The target is a predicted Fe-Mo cluster-binding protein of the NifX family from an unclassified Butyrivibrio.

Target sequence: MKYQVALASYSGENIDLHFGRCVKFLIAEITDNANWEYVDEIDTGLACNGGCDHENIEAVAEKISHCKYALSARIGPGAARILLSKGIKALEIENEIDQAIEKLMIYDRARSDRAVVENT

Starting nanobody, numbered sequentially along the chain: EVQLVESGGGLVQPGGSLTLSCAASGFSIITYELAWYRQAPGKKRELVAGINTENAPGYMDSVKGRFTISRDNAKNSVYLQMNSLRAEDTAVYYCAAFEVRRYGVTTYWGQGTLVTVSS

Backbone model:
């Protein structure tokens, strides 16, 4: 079992960017919820340039639509909803990348298609 | 007050077995991912095993086949059965509980229990 995760990281060490201000996502591939590696970098352009409109967020989401998850330090509820509509679960995690992926692997194991665990 | 309290550590010979327990209080583990970590002297704390809210376990390669993690939501507890212990398993073992939510990841840690594997 393999899936991909988009990471909003400027440093390459931490998840440290707001989703809307991330122009290039690091892509990790997780195998069997046990191992992971970087596999790609995707230039998306800004989702939020002076403002966050639906079409810009959708364009970013489409470019990373193969990812099961998107990890960022912050993401607005509108953007998170758009990502979810593309099958991407957005998570706010401000951790070192390796620590964040470890937690994600525990979370994801044998998980069904329940997409919404973060209701207000 | 939220607490995680580990127990069951001790001195054991190579090839031996121990069961670690972790009792949670002040919150229900039902909505939490649970994990065991360990830290040997001079080393970084490392994940050993995790079990999600749907009772699906996972193990790091170094312990796969020897360790078994389990959760008992009715007793608000998580366990680590450790078999075929080796000297390199010597560490302080920490219980952790975390909740993955949109607005962040909250993590609680136990105080640790020492496991020593020595002849």
């Amino acid at each position: 079992m393999k899936y991909q995760v988009a990471l909003a990281s400027y440093s390459g060490e931490n998840i440290d960017l707001h989703f809307g201000r991330c122009v290039k996502f690091l892509i990790a591939e997780i195998t069997d919820n046990a191992n992971w590696e970087y596999v790609d970098e995707i230039d998306t352009g800004l989702a939020c340039n002076g403002g966050c409109d639906h079409e810009n967020i959708e364009a970013v989401a489409e470019k990373i639509s193969h990812c099961k998850y998107a990890l960022s330090a912050r993401i607005g509820p509108g953007a998170a909803r758009i990502l979810l509509s593309k099958g991407i679960k957005a998570l706010e995690i401000e951790n070192e990348i390796d620590q964040a992926i470890e937690k994600l692997m525990i979370y994801d194991r044998a998980r069904s298609d329940r997409a919404v665990v973060e209701n207000t | 007050e939220v607490q995680l309290v580990e127990s069951g550590g001790g001195l054991v010979q190579p090839g031996g077995s121990l069961t670690l327990s972790c009792a949670a209080s002040g919150f229900s583990i039902i909505t939490y991912e649970l994990a065991w970590y360990r830290q040997a002297p001079g080393k970084k704390r490392e994940l050993v095993a995790g079990i999600n809210t749907e009772n699906a376990p996972g193990y790091m390669d170094s312990v796969k086949g020897r360790f078994t993690i389990s959760r008992d939501n009715a007793k608000n507890s998580v366990y680590l059965q450790m078999n075929s212990l080796r000297a390199e398993d010597t560490a302080v073992y920490y219980c952790a509980a975390f909740e993955v939510r949109r607005y962040g990841v909250t993590t609680y840690w136990g105080q640790g229990t020492l496991v020593t594997v020595s002849s």

All structures and all effects of sequence changes were inferred from computer predictions, not measured.

## Step 1: G50S/G58Q

The paired CDR2 replacements G50S/G58Q greatly reduced predicted binding relative to the starting nanobody, the first baseline. Binder Gly50 had only grazed target Ile106, and Gly58 had sat just within reach of target Arg109. With side chains at both positions, the nanobody could no longer be placed reliably on the target. Glycine takes up little room and permits unusual backbone angles, so crowding or strain was plausible, though neither replacement could be blamed individually.

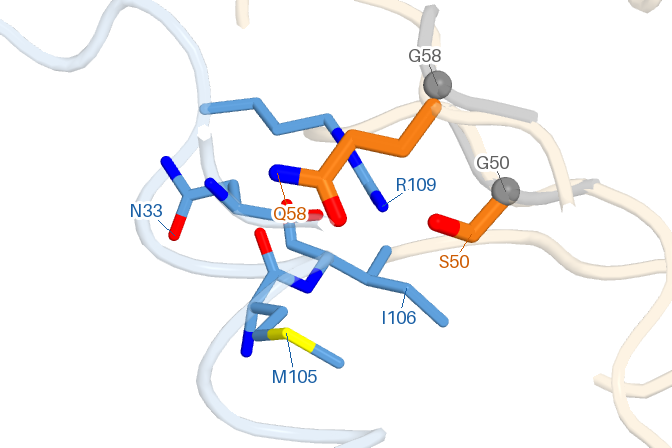
G50S/G58Q laid onto the earlier pose, with old side chains in gray, new ones in orange, and target Asn33, Met105, Ile106 and Arg109 in blue. Throughout, dashed lines are the polar contacts of just the one model drawn; some don't hold up in repeat predictions, and the text doesn't count them.

## Step 2: N52E/V105F

N52E/V105F was expected to hurt binding badly. In the baseline, Asn52 of CDR2 lay against target Arg109 and hydrogen-bonded to its backbone, while Val105 of CDR3 rested on target Ile93. The variant had no dependable binding geometry to inspect. A charged glutamate cannot donate a hydrogen bond as asparagine does, and phenylalanine needs more space than valine; either difference may have mattered.

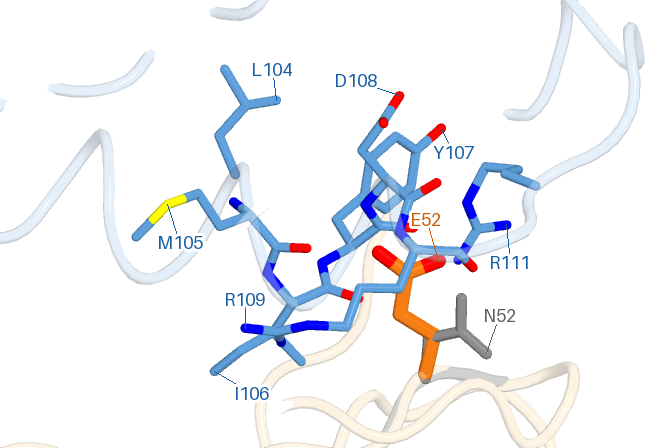
N52E superimposed on the earlier pose, near target Ile106, Tyr107, Arg109 and Arg111.

## Step 3: E33D/P57I

Predicted binding was sharply reduced by E33D/P57I. Glu33 in CDR1 had leaned on target Tyr107 and formed a salt bridge with target Arg111, whereas Pro57 in CDR2 had only brushed target Arg109. No convincing complex emerged for the variant. The shorter aspartate may have put its charge in an awkward place, or the loss of proline may have loosened CDR2.

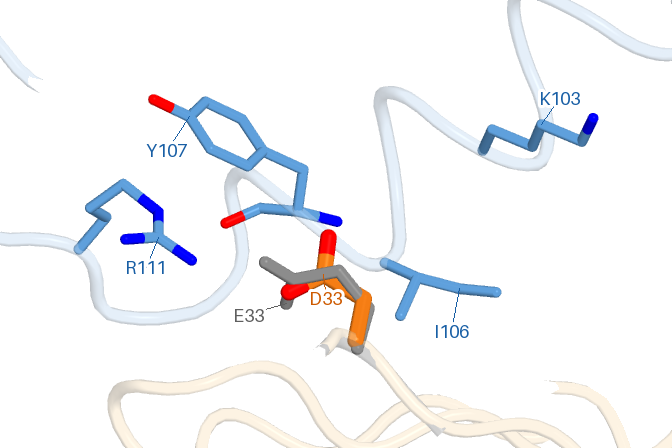
E33D overlaid on the earlier pose, with target Lys103, Ile106, Tyr107 and Arg111.

## Step 4: G50W

On its own, G50W greatly reduced predicted binding. The faint contact between binder Gly50 and target Ile106 might have suggested a gap to fill, but tryptophan left the nanobody's placement uncertain. A likely reading is that the absence of a side chain here let the target helix approach closely.

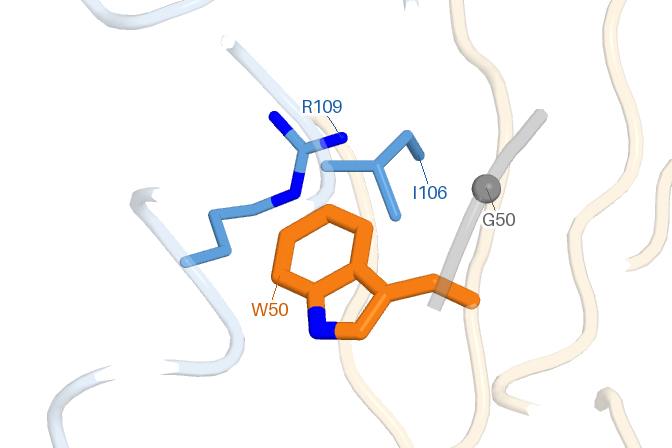
G50W beside target Ile106 and Arg109.

## Step 5: E33N

E33N improved predicted binding and became part of the baseline. Binder Asn33 kept the contact with target Tyr107 but gave up the salt bridge to target Arg111. Also lost were the hydrogen bond from binder Thr53 to that arginine and the packing of binder Val100 against target Leu91.

In exchange, Tyr103 in CDR3 settled against target Ile75 and Ala80 and made a backbone-to-backbone hydrogen bond with target Glu92. The neutral amide may have allowed the loops to seat differently. An exposed salt bridge often contributes little, because both charges must shed water to form it.

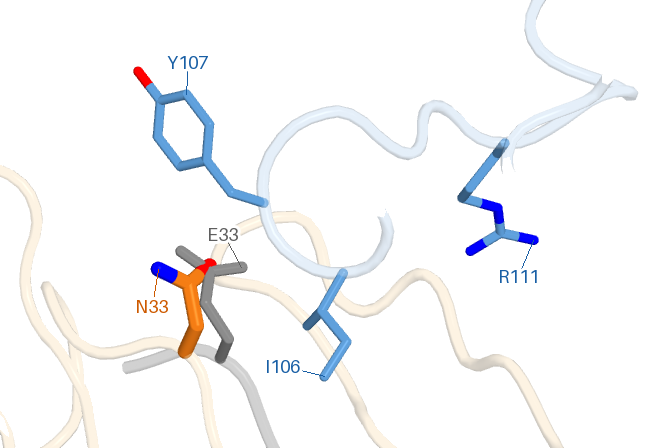
E33N with target Ile106, Tyr107 and Arg111.

## Step 6: Y103K

With Y103K, predicted binding was essentially unchanged, and the baseline kept its tyrosine. Binder Tyr103 had touched target Ile75, Pro77, Ala80, Ala90 and Glu92, while lysine only skimmed target Glu37 in a different binding pose. Because the nanobody had moved, the tie did not show that lysine could substitute for tyrosine at the original site.

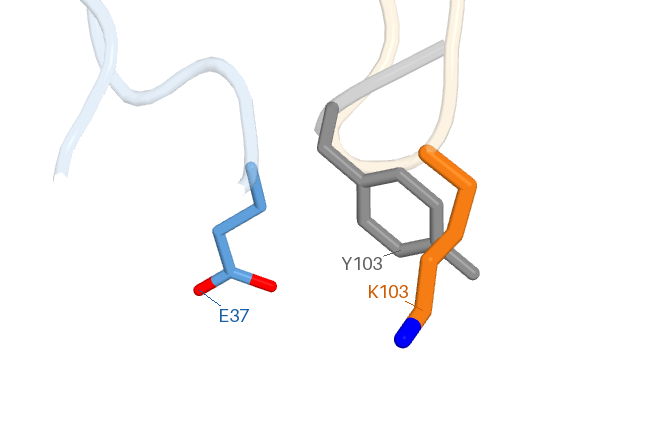
Y103K near target Glu37, with the old binder laid onto the new pose.

## Step 7: G50L

G50L was expected to hurt considerably. Where binder Gly50 had lightly touched target Ile106, leucine yielded no trustworthy arrangement of the two proteins. Leucine and isoleucine usually make good hydrophobic partners, so the difficulty probably lay in the available space or the backbone shape.

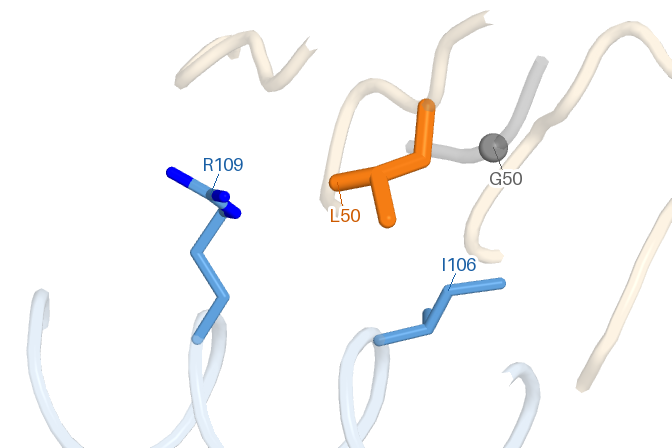
G50L next to target Ile106 and Arg109.

## Step 8: T107Y

The replacement T107Y left predicted binding much reduced. Thr107 in CDR3 had hydrogen-bonded to target Lys103, and the tyrosine variant found no well-defined position on the target. Both side chains carry a hydroxyl, but tyrosine holds it much farther from the backbone on a bulky ring, which may have been incompatible with that bond.

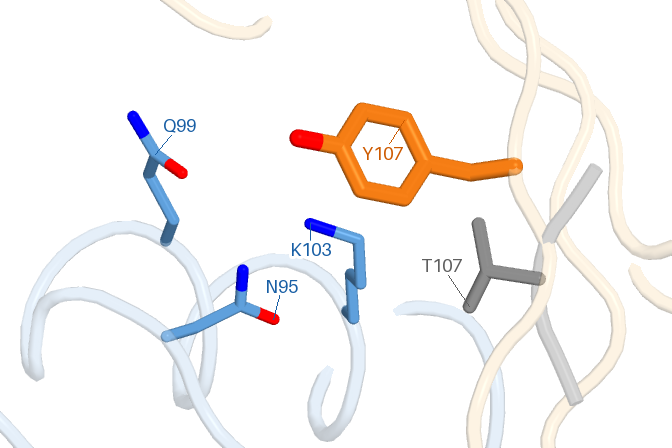
T107Y among target Asn95, Gln99 and Lys103.

## Step 9: Y103L

Y103L reduced predicted binding. Leucine retained only a marginal contact with target Glu92, losing the tyrosine's broad packing and its backbone hydrogen bond. Binder Val100 regained target Leu91, but binder Asn33 came away from target Tyr107. Hydrophobic character alone seemed insufficient in this pose, where a long, flat ring could span several target residues.

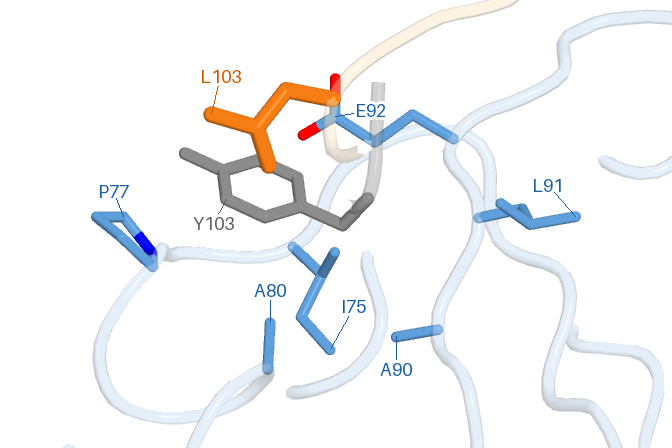
Y103L with target Ile75, Pro77, Ala80, Ala90, Leu91 and Glu92.

## Step 10: G50F

G50F was expected to hurt and was not kept. Unlike glycine, binder Phe50 packed against target Met105, Ile106 and Arg109, but its neighbours changed partners. Binder Asn33 traded target Tyr107 for Ile106. Binder Asn52 gained target Ala110 while losing its contact with target Ile106 and its hydrogen bond to the Arg109 backbone. The ring's new contacts apparently did not repay the disruption around it.

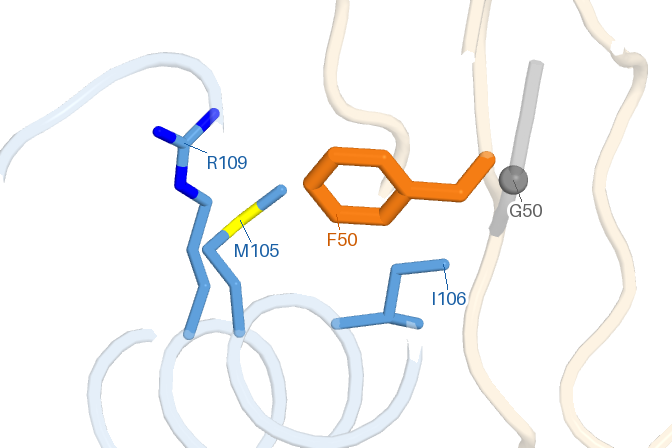
G50F alongside target Met105, Ile106 and Arg109.

## Step 11: I51L/G58L

Predicted binding improved with I51L/G58L, and both CDR2 replacements were carried forward. Binder position 51 remained at the fringe of target Ile106. Leu58, however, reached target Ala34, Met105, Ile106 and Arg109, where glycine had hardly made contact, and the backbone of binder Pro57 gained a hydrogen bond to target Arg109.

Leucine suits such a surface of nonpolar side chains and the aliphatic stem of an arginine. The contacts pointed toward position 58, but the two replacements were not tested separately, so the gain belonged to the pair.

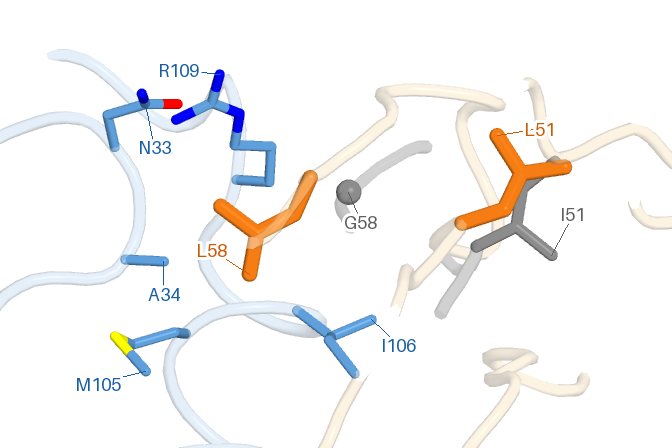
I51L/G58L with target Asn33, Ala34, Met105, Ile106 and Arg109.

## Step 12: G104Y

G104Y was expected to help, and it joined the baseline. Gly104 in CDR3 had scarcely reached target Glu92, whereas tyrosine lay against it. The neighbouring binder Tyr103 also gained packing against target Ala90. The new ring may have covered the glutamate's methylene groups while making the loop less flexible.

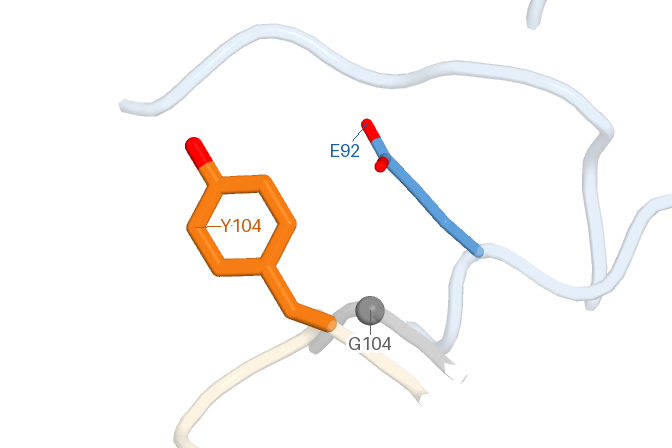
G104Y beside target Glu92.

## Step 13: E54Y

E54Y left predicted binding about the same and was not adopted. Glu54 in CDR2 had been only loosely in touch with target Arg111 and Arg114 in this baseline. Tyrosine both packed against Arg111 and hydrogen-bonded to it, so the added contacts did not explain the lack of benefit.

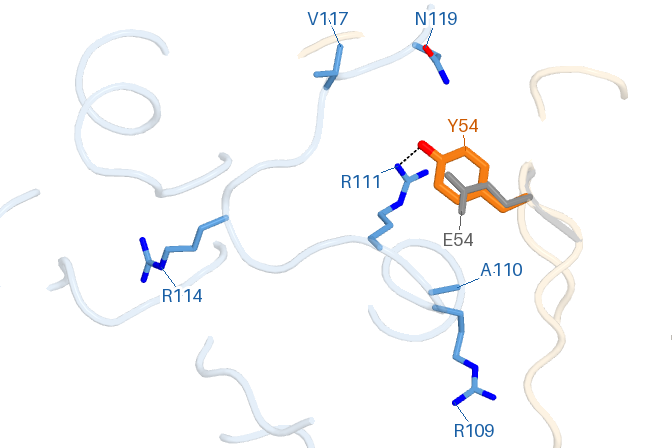
E54Y near target Arg109, Ala110, Arg111 and Arg114.

## Step 14: Y103F

Predicted binding was reduced by Y103F. Binder Phe103 kept the same contacts with target Ile75, Pro77, Ala80, Ala90 and Glu92, including the backbone hydrogen bond. The result implied a role for the tyrosine hydroxyl, although the contacts did not reveal what it was.

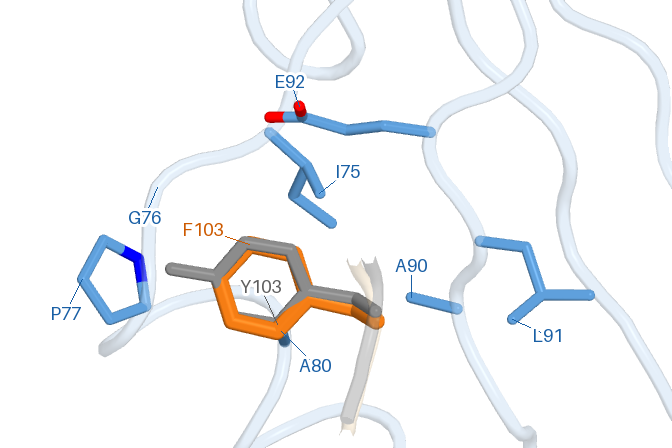
Y103F amid target Ile75, Pro77, Ala80, Ala90 and Glu92.

## Step 15: N55D/R102K

N55D/R102K was expected to make little difference, so the baseline stood. Asn55 in CDR2 had no persistent target partner, and aspartate only just reached target Arg114. In CDR3, Lys102 preserved the hydrogen bond that Arg102 had made to target Lys89. That bond used the binder's backbone, which may explain why a similar side chain was tolerated.

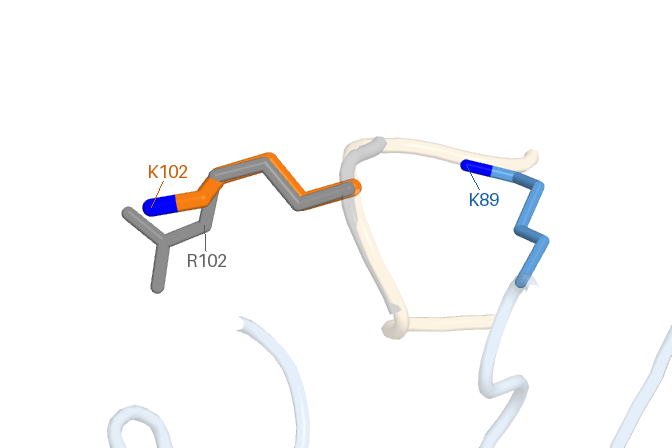
R102K next to target Lys89.

## Step 16: N33M/F98Y

Together, N33M/F98Y reduced predicted binding. Binder Met33 touched target Ile106 as well as Tyr107. In CDR3, Tyr98 kept the phenylalanine's contacts with target Lys103 and Ile106 and added a hydrogen bond to the Lys103 backbone, but lost target Tyr107. Binder Asn52 also lost its hydrogen bond to the backbone of target Ile106. Either larger side chain could have disturbed the fit along this helix.

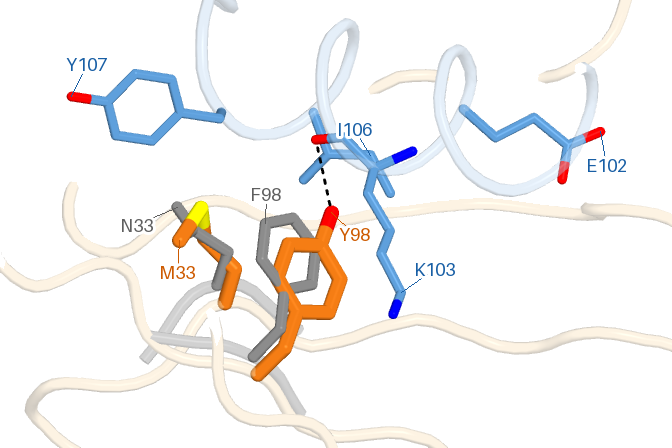
N33M/F98Y with target Glu102, Lys103, Ile106 and Tyr107.

## The resulting design

The best design overall carried E33N/I51L/G58L/G104Y. Its predicted binding was greatly improved over the start, and its interface was modelled with confidence.

Final sequence: EVQLVESGGGLVQPGGSLTLSCAASGFSIITYNLAWYRQAPGKKRELVAGLNTENAPLYMDSVKGRFTISRDNAKNSVYLQMNSLRAEDTAVYYCAAFEVRRYYVTTYWGQGTLVTVSS

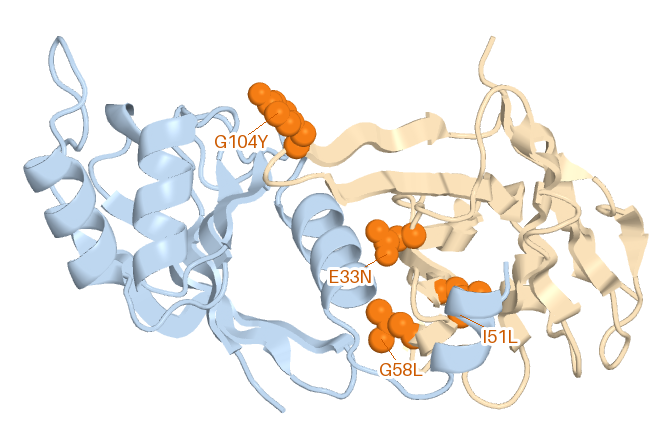
The whole final complex, with the target in pale blue, the binder in pale orange and the side chains that differ from the start as orange spheres.

## What this target wants from a binder

The predictions favored close, largely nonpolar packing around target Met105, Ile106 and Tyr107, supplied by binder Leu47, Leu58, Phe98 and Val100, with neutral asparagine preferred over glutamate at binder position 33. Polar contacts bordered this patch. Binder Asn52 bonded to the target backbone, and binder Thr107, Tyr37 and Lys44 paired with target Lys103, Glu102 and Asp98, respectively.

On the surface around target Ile75, Ala90 and Glu92, the predictions favored tyrosines at binder positions 103 and 104. Neither leucine nor phenylalanine matched Tyr103, and lysine did so only in another pose. The replacements tried at binder positions 54, 55 and 102 offered no expected gain.

The clearest changes to avoid were bulky side chains in place of binder Gly50 and tyrosine in place of binder Thr107. Added bulk was favored at some glycines but not others, and extra contacts were a poor guide when they came at the expense of existing hydrogen bonds to the target backbone.